# A nanobody meets Apre_1291, side chain by side chain

The starting design is a nanobody that sets all three CDR loops against its target, the bacterial UPF0102 protein Apre_1291.

Target sequence: MTYKKEFGDYGENLVEGYLKDKSYEILARNYRKPFGEIDIVAKLSDMIVFVEVKTRKNANFASPAEAVTPSKQRKVIQASQAFLIENNMTDMLMRFDVAEVIADKGEINYIENAF

Starting nanobody: QVQLQESGGGLVQAGGSLRLSCAASGYTGYILIGAWYRQAPGKEREFVAAISTVGLTKYADSVKGRFTISRDNAKNTVYLQMNSLKPEDTAVYYCAALAFFRGPFENYWGQGTQVTVSS

Structure prediction before any mutation:
Amino acid sequence: MTYKKEFGDYGENLVEGYLKDKSYEILARNYRKPFGEIDIVAKLSDMIVFVEVKTRKNANFASPAEAVTPSKQRKVIQASQAFLIENNMTDMLMRFDVAEVIADKGEINYIENAF
Amino acid sequence: QVQLQESGGGLVQAGGSLRLSCAASGYTGYILIGAWYRQAPGKEREFVAAISTVGLTKYADSVKGRFTISRDNAKNTVYLQMNSLKPEDTAVYYCAALAFFRGPFENYWGQGTQVTVSS
């Protein structure tokens, strides 16, 4: 397992805990299709929330806030449609969020409706 | 706001065909997932078919092999081709669309179109 993968898994674990603390139900982790993937799929009431997790080691280095690229947004949106259709959720609300994780401090900057 | 308008319903004899259309118009435009539901008198509304922007489809077991959902993204329109119709397909058919308008993606519903299949 590479350093980057272990680092990302840790970040996703933190975000899962964060979401559970806010009463989200976790439906899936690392949902993959040939045309895209989703880090976390969660549910809050009648809304399905697709979360992209971005993990950084620490905040000591100035880093610009990184937007999810249009290409990555398209892949996440395509994978989200597959999830909704496969799970009979085509009549639910949905939202795309971004969670930025500062791994050294276990801090999360959570952005609802990121894209 | 998105407005959905169904068309193509009517009366048809068993074994016949109908093609339903659902056109989206209004403020925001993009149908992400287009879907059809139906409701017969005295029954709950039930899922019929859905289609994604890339053509991924799903059908209720009761219509597989007889119904085909399709879409024309340039026209913001979703279609339901209904073949080999049976009296039990009689229902009001509703178009539903998961579409973007500020904030979460929301579902929009048409007013419905009646399909009646006589024996």

CDR1 and CDR2 lie along a target helix bearing Q81, L84 and I85. CDR3 follows the target's T90–L93 loop onto a strand carrying M94 and F96. Numbering is sequential along each chain, with no antibody scheme.

All structures and binding effects here are model predictions, and experiments might disagree. Each variant modifies the incumbent, the best nanobody so far.

## Along the helix and its neighboring loop

Should A50->H/P104->A/E106->D/N107->Y be avoided? Binder A50 grazes target I85 and T90, P104 and E106 rest on target M47 and L93, and N107 hydrogen-bonds to the target's T90–M92 backbone. Yes, predicted binding drops sharply. The variant cannot be placed reliably, so its contacts cannot single out a cause.

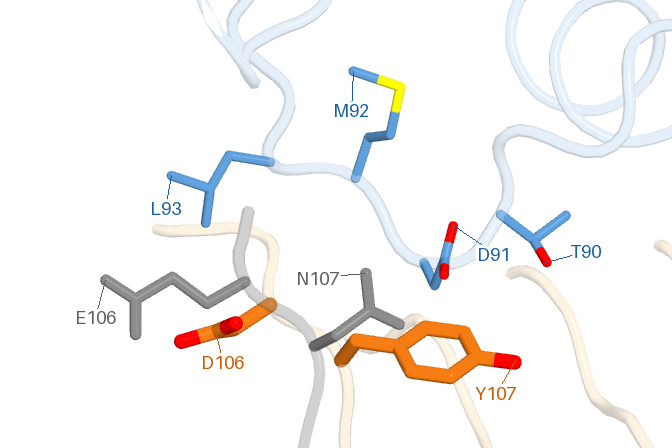
N107->Y/E106->D beside target T90–L93, with old side chains gray, new ones orange and target residues blue. Each close-up shows one of several predicted models, with close polar atoms joined by dashes; the text follows the consensus of the predictions, so the two can differ.

If we introduce S52->Y/T53->S, where both old residues touch target Q81 and T53 hydrogen-bonds to it, does binding go down? Yes, it is predicted to fall steeply, and no convincing pose emerges. A bulky tyrosine may not fit so close to the helix.

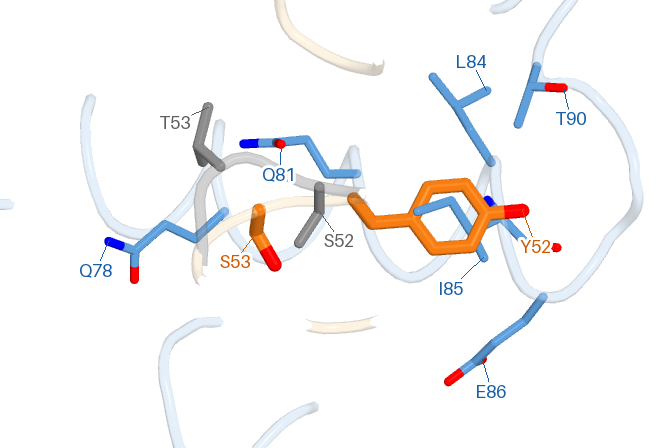
S52->Y/T53->S overlaid on the earlier pose, near target Q78, Q81 and I85.

Does L32->F/I33->Y improve or worsen binding? Binder L32 touches target I77, Q81 and M94, while I33 nestles among target Q81, L84, I85 and T90. It greatly worsens predicted binding and leaves the pose uncertain. Adjacent aromatic rings may overfill this space.

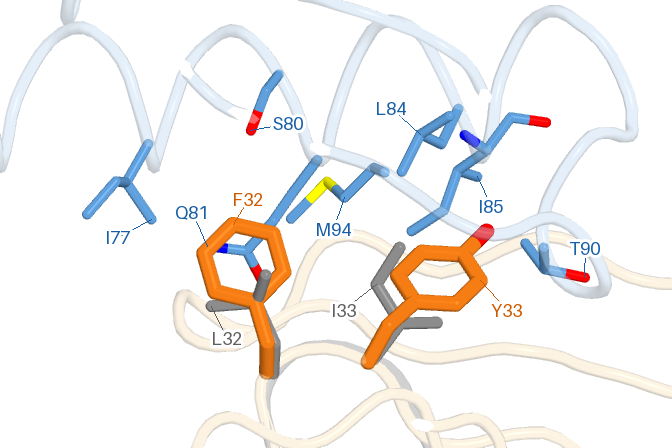
L32->F/I33->Y overlaid on the earlier pose, near target I77, Q81, L84 and I85.

Would L56->K/G103->S make a stronger or weaker binder? Binder L56 rests on target A82, and G103 brushes target N113. Weaker, the model predicts. K56 forms a salt bridge with target E86, and S103 hydrogen-bonds to N113. These polar contacts may not repay the cost of shedding water and losing leucine's packing.

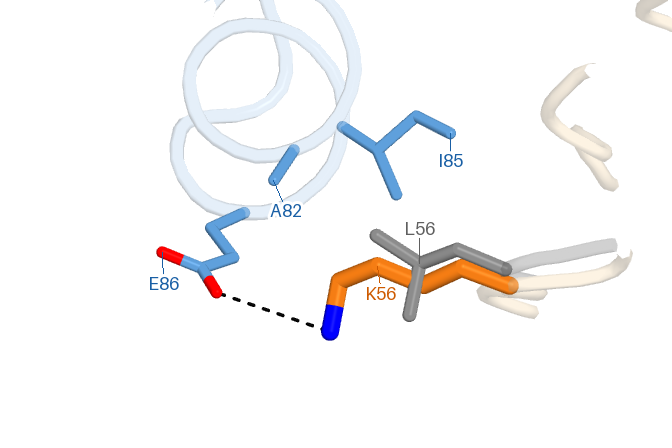
L56->K beside target A82, I85 and E86.

Should K58->A/N107->Y be avoided? Binder K58 lies against target I85 and hydrogen-bonds to target N88, while N107 holds the loop backbone. Yes, computed binding drops, with no dependable pose. Losing lysine's reach or crowding the loop with tyrosine could each be responsible.

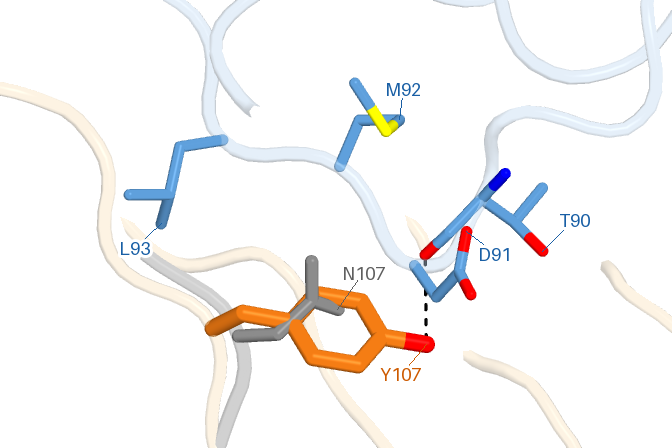
N107->Y beside target T90–L93.

Does binding go down with L32->Q/E106->Q? Binder L32 contacts target I77, Q81 and M94, and E106 contacts target L93. No, predicted binding holds steady. Q32 hydrogen-bonds to target Q81, Q106 leaves L93, and binder F105 loses its backbone bond to target M94. New packing elsewhere, on target F35, I85 and D91, may compensate.

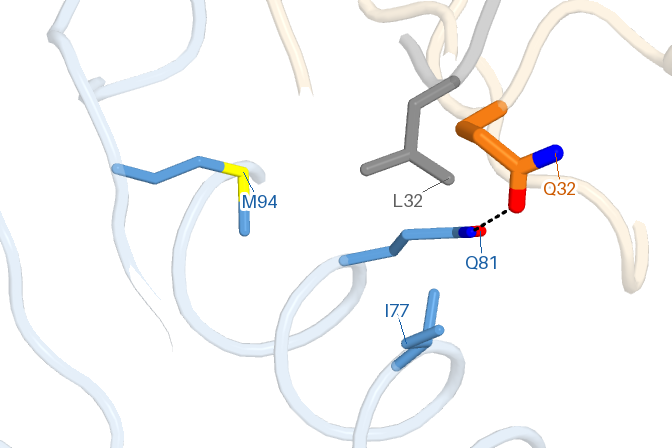
L32->Q beside target I77, Q81 and M94.

Does T53->P/N107->S, replacing hydrogen-bond partners of target Q81 and the T90–M92 backbone, help or hurt? It hurts badly in the prediction, and the nanobody finds no clear placement. Proline lacks a backbone NH and a hydroxyl, so it may disrupt bonding to Q81, though its effect is not isolated.

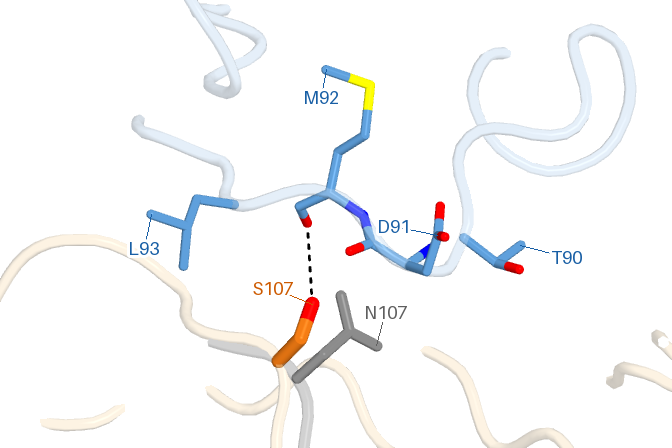
N107->S beside target T90–L93.

## Where the strand meets the loop

Would P104->L/F105->V bind more strongly or more weakly? Binder P104 touches target M47, while F105 lies on target M94 and F96 and bonds to M94's backbone. Neither, as predicted binding is comparable. L104 has no lasting contact, and V105 keeps only the M94 packing. Binder F100 now reaches target I77, perhaps offsetting the losses.

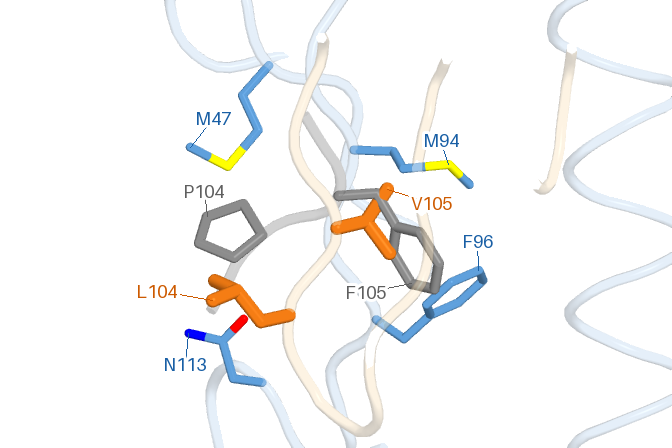
P104->L/F105->V beside target M47, M94 and F96.

Should I51->A/L98->D be avoided, given that I51 skims target I85 and L98 leans on target M94? Yes, modelled binding falls, and the pose is unresolved. Burying a charge beside methionine is probably costly, although shrinking I51 could also unsettle CDR2.

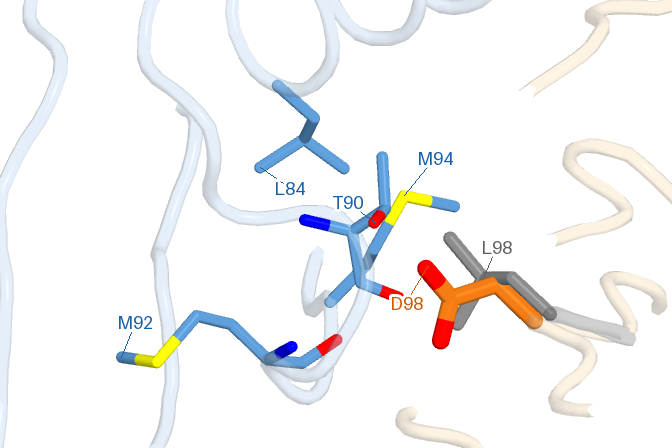
L98->D beside target L84, T90, M92 and M94.

If we introduce I33->L/N107->P, does binding go down? Binder I33 sits among target Q81, L84, I85 and T90, and N107 bonds to the loop backbone. No, predicted binding rises, and this becomes the incumbent. L33 keeps the same partners, while P107 rests on target D91 without the hydrogen bonds. Binder Y37, A50 and V54 gain packing on target D91, I85 and F35, respectively. A stiffer CDR3 or a better-shaped side chain at 33 may improve the seating.

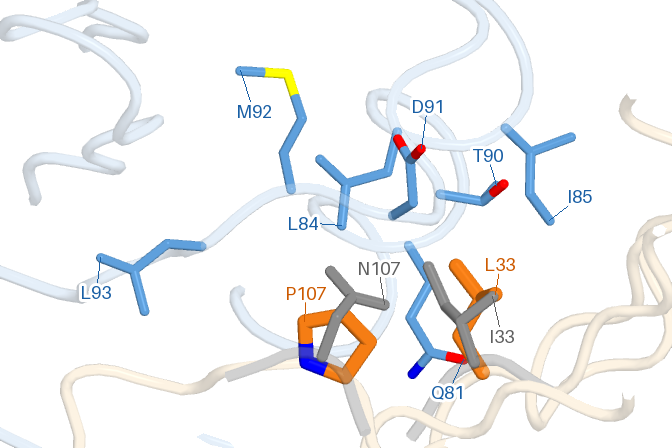
I33->L/N107->P beside target Q81, L84, I85 and D91.

Does L98->M/P104->I improve or worsen binding? Binder L98 meets target M94, and P104 now touches target M47, L93 and N113. Neither, since the prediction looks neutral. M98 makes only glancing contacts, and I104 trades N113 for target R95. Binder F100 slips off target I77 and F115 while E106 regains L93, suggesting that gains and losses cancel.

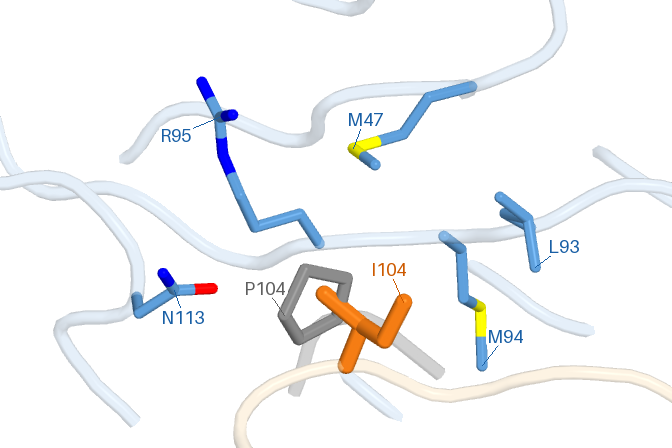
P104->I beside target M47, L93, R95 and N113.

## CDR2 and the target's F35

Would L56->I/L98->M, at positions touching target A82 and M94, give a stronger or weaker binder? The computed result is about the same. I56 shifts to target F35 and I85, and M98 adds target L84. One hydrophobic arrangement seems to replace another of similar worth.

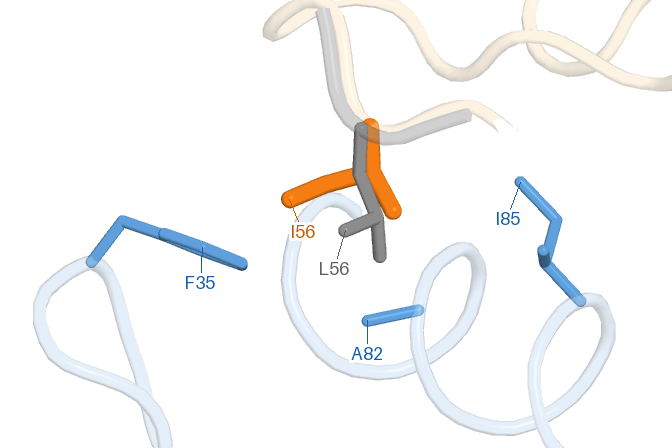
L56->I beside target F35, A82 and I85.

Should I31->N/T53->S/V54->I/L56->I be avoided? Binder I31 has no regular partner, T53 bonds to target Q81, V54 touches target F35 and Q78, and L56 touches target A82. No, predicted binding improves, and all four carry forward. N31 adds a backbone hydrogen bond to Q81, S53 preserves threonine's bonds, I54 keeps valine's partners, and I56 moves onto F35. Binder F100 also gains target Q81, M94 and F96. Fuller engagement of Q81 and F35 may help, but no single substitution can claim the credit.

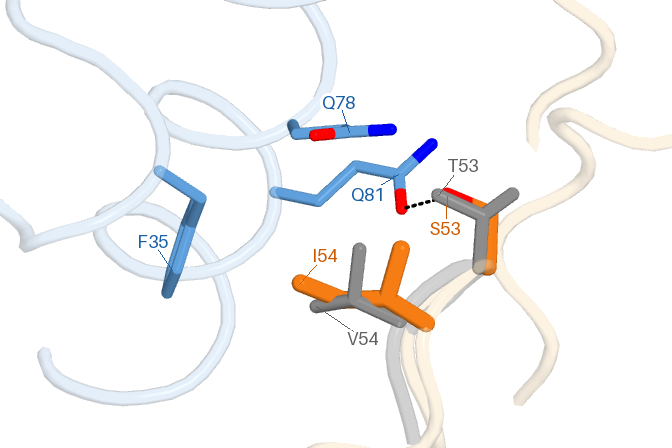
T53->S/V54->I beside target F35, Q78 and Q81.

## CDR3 around the target's M94

Does binding go down with P104->I/E106->Y? Binder P104 now only skims target L93–R95 and N113, and E106 grazes L93. Yes, it drops in the model. Both new side chains settle on L93, while binder F100 loses target I77, Q81 and M94. The added bulk may draw CDR3 away from more useful packing.

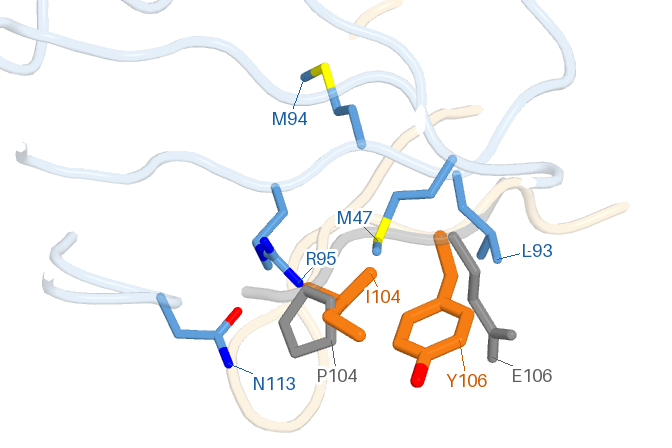
P104->I/E106->Y beside target L93, M94 and R95.

Does L33->R/S53->R/F100->Y/E106->Q help or hurt? Binder L33 touches target Q81, L84 and T90, S53 bonds to Q81, F100 spans target I77, Q81, M94 and F96, and E106 brushes target L93. Predicted binding is far worse, with no trustworthy pose. Long, charged arginines probably suit neither snug site on the helix.

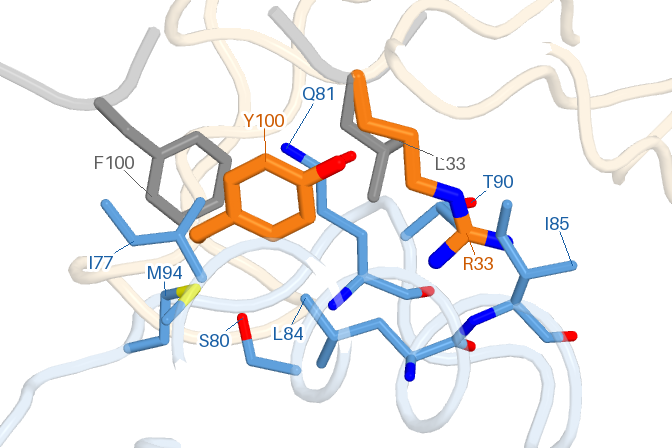
L33->R/F100->Y overlaid on the earlier pose, near target I77, Q81, L84 and M94.

Would I51->F/F105->K bind more strongly or more weakly? Binder I51 grazes target I85, and F105 covers target M94 and F96. More weakly, by prediction. F51 remains marginal, while K105 keeps the packing and M94 backbone bond and adds a bond to target F115's backbone. Contacts with target L84, M92 and N113 fade elsewhere. Charge on a hydrophobic patch, or crowding at 51, may be the cost.

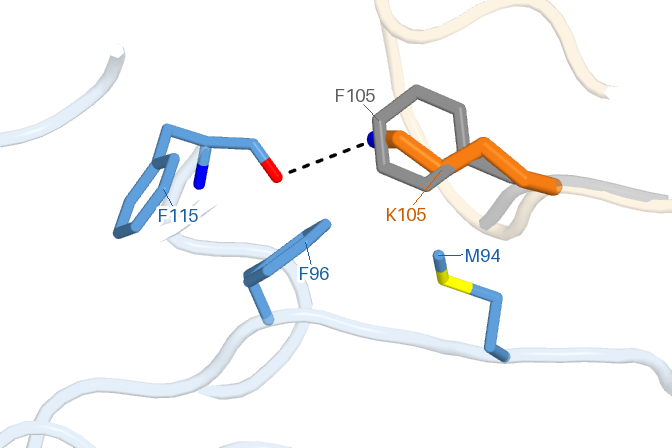
F105->K beside target M94, F96 and F115.

Should G29->F/I56->L/L98->N/F100->Y be avoided? Binder G29 has no settled contact, I56 touches target F35, L98 touches target M94, and F100 bridges helix and strand. Not necessarily, as the prediction is neutral. F29 stays unengaged and L56 adds target A82. N98 and Y100 bond to the backbones of target T90 and F115 while retaining some packing, which may offset their greater polarity.

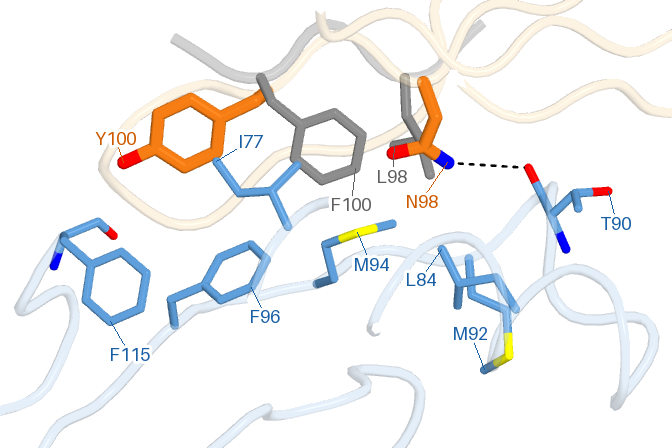
L98->N/F100->Y beside target T90, M94, F96 and F115.

If we introduce L98->T/F100->L/P104->I/E106->Y, does binding go down? Binder L98 and F100 both meet target M94, while P104 and E106 skim target L93. No, computed binding holds steady. T98 makes only light contact and L100 disengages, but I104 and Y106 settle on L93. That pair fared worse alone, so its effect apparently depends on the rest of CDR3.

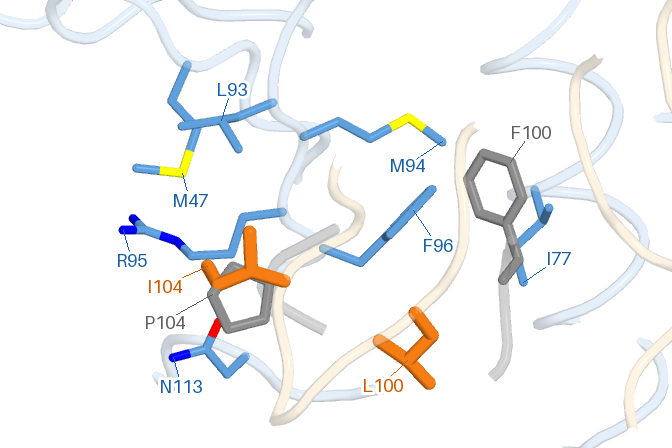
F100->L/P104->I beside target I77, L93, R95 and F96.

Does L98->M/A99->V improve or worsen binding, when L98 rests on target M94 and A99 has no consistent partner? It improves predicted binding and becomes the incumbent. M98 still meets M94 and V99 gains no partner, so contacts do not explain the result. Since L98->M also appears in neutral variants, valine may help by shaping CDR3, alone or with methionine.

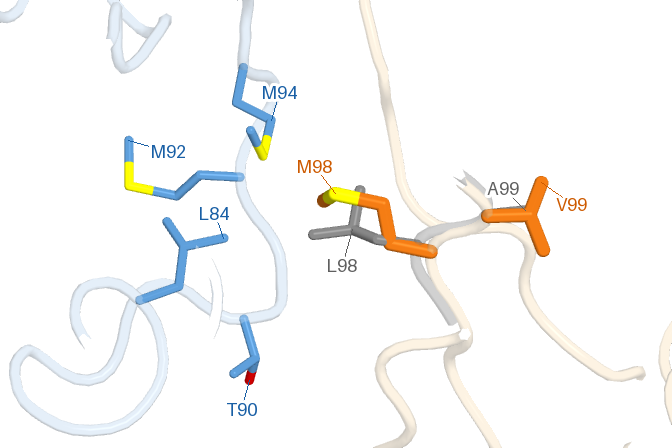
L98->M/A99->V beside target L84, T90, M92 and M94.

## The whole interface

The best design carries I31->N/I33->L/T53->S/V54->I/L56->I/L98->M/A99->V/N107->P. It is predicted to bind far better than the start, with a confidently modelled interface.

Final nanobody: QVQLQESGGGLVQAGGSLRLSCAASGYTGYNLLGAWYRQAPGKEREFVAAISSIGITKYADSVKGRFTISRDNAKNTVYLQMNSLKPEDTAVYYCAAMVFFRGPFEPYWGQGTQVTVSS

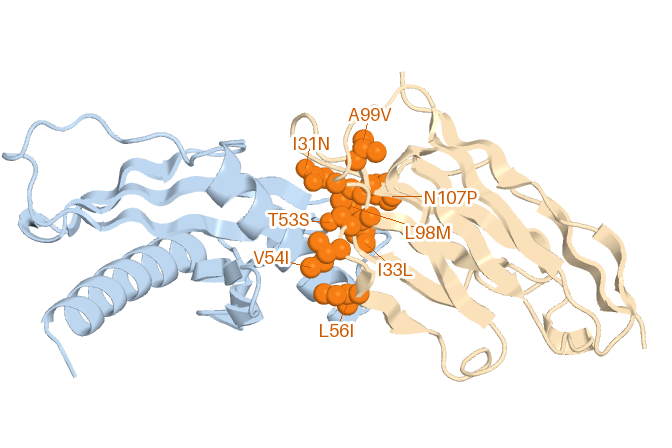
The final complex, with the target pale blue, the binder pale orange and side chains that differ from the start as orange spheres.

Along the helix, the predictions favor an aliphatic side chain at binder position 33 and compact polar residues at 31 and 53, where the binder hydrogen-bonds to target Q81. Isoleucines at 54 and 56 cover target F35, and binder K58 reaches target I85, E86 and N88.

At the loop, they favor binder P107 against target D91, supported by framework Y37, W109 and a salt bridge from R45. Binder M98, F100 and F105 cover the target's hydrophobic M94–F96 patch, with V99 alongside, though several alternatives at 98, 100 and 105 look neutral in combination.

Because every variant combines substitutions, the warnings are inferences. The predictions argue against aromatics at binder positions 32, 33, 52 and 107, arginine at 33 or 53, proline at 53, and charge at 56, 98 or 105. They favor a close, mostly hydrophobic fit around a hydrogen-bonded target Q81.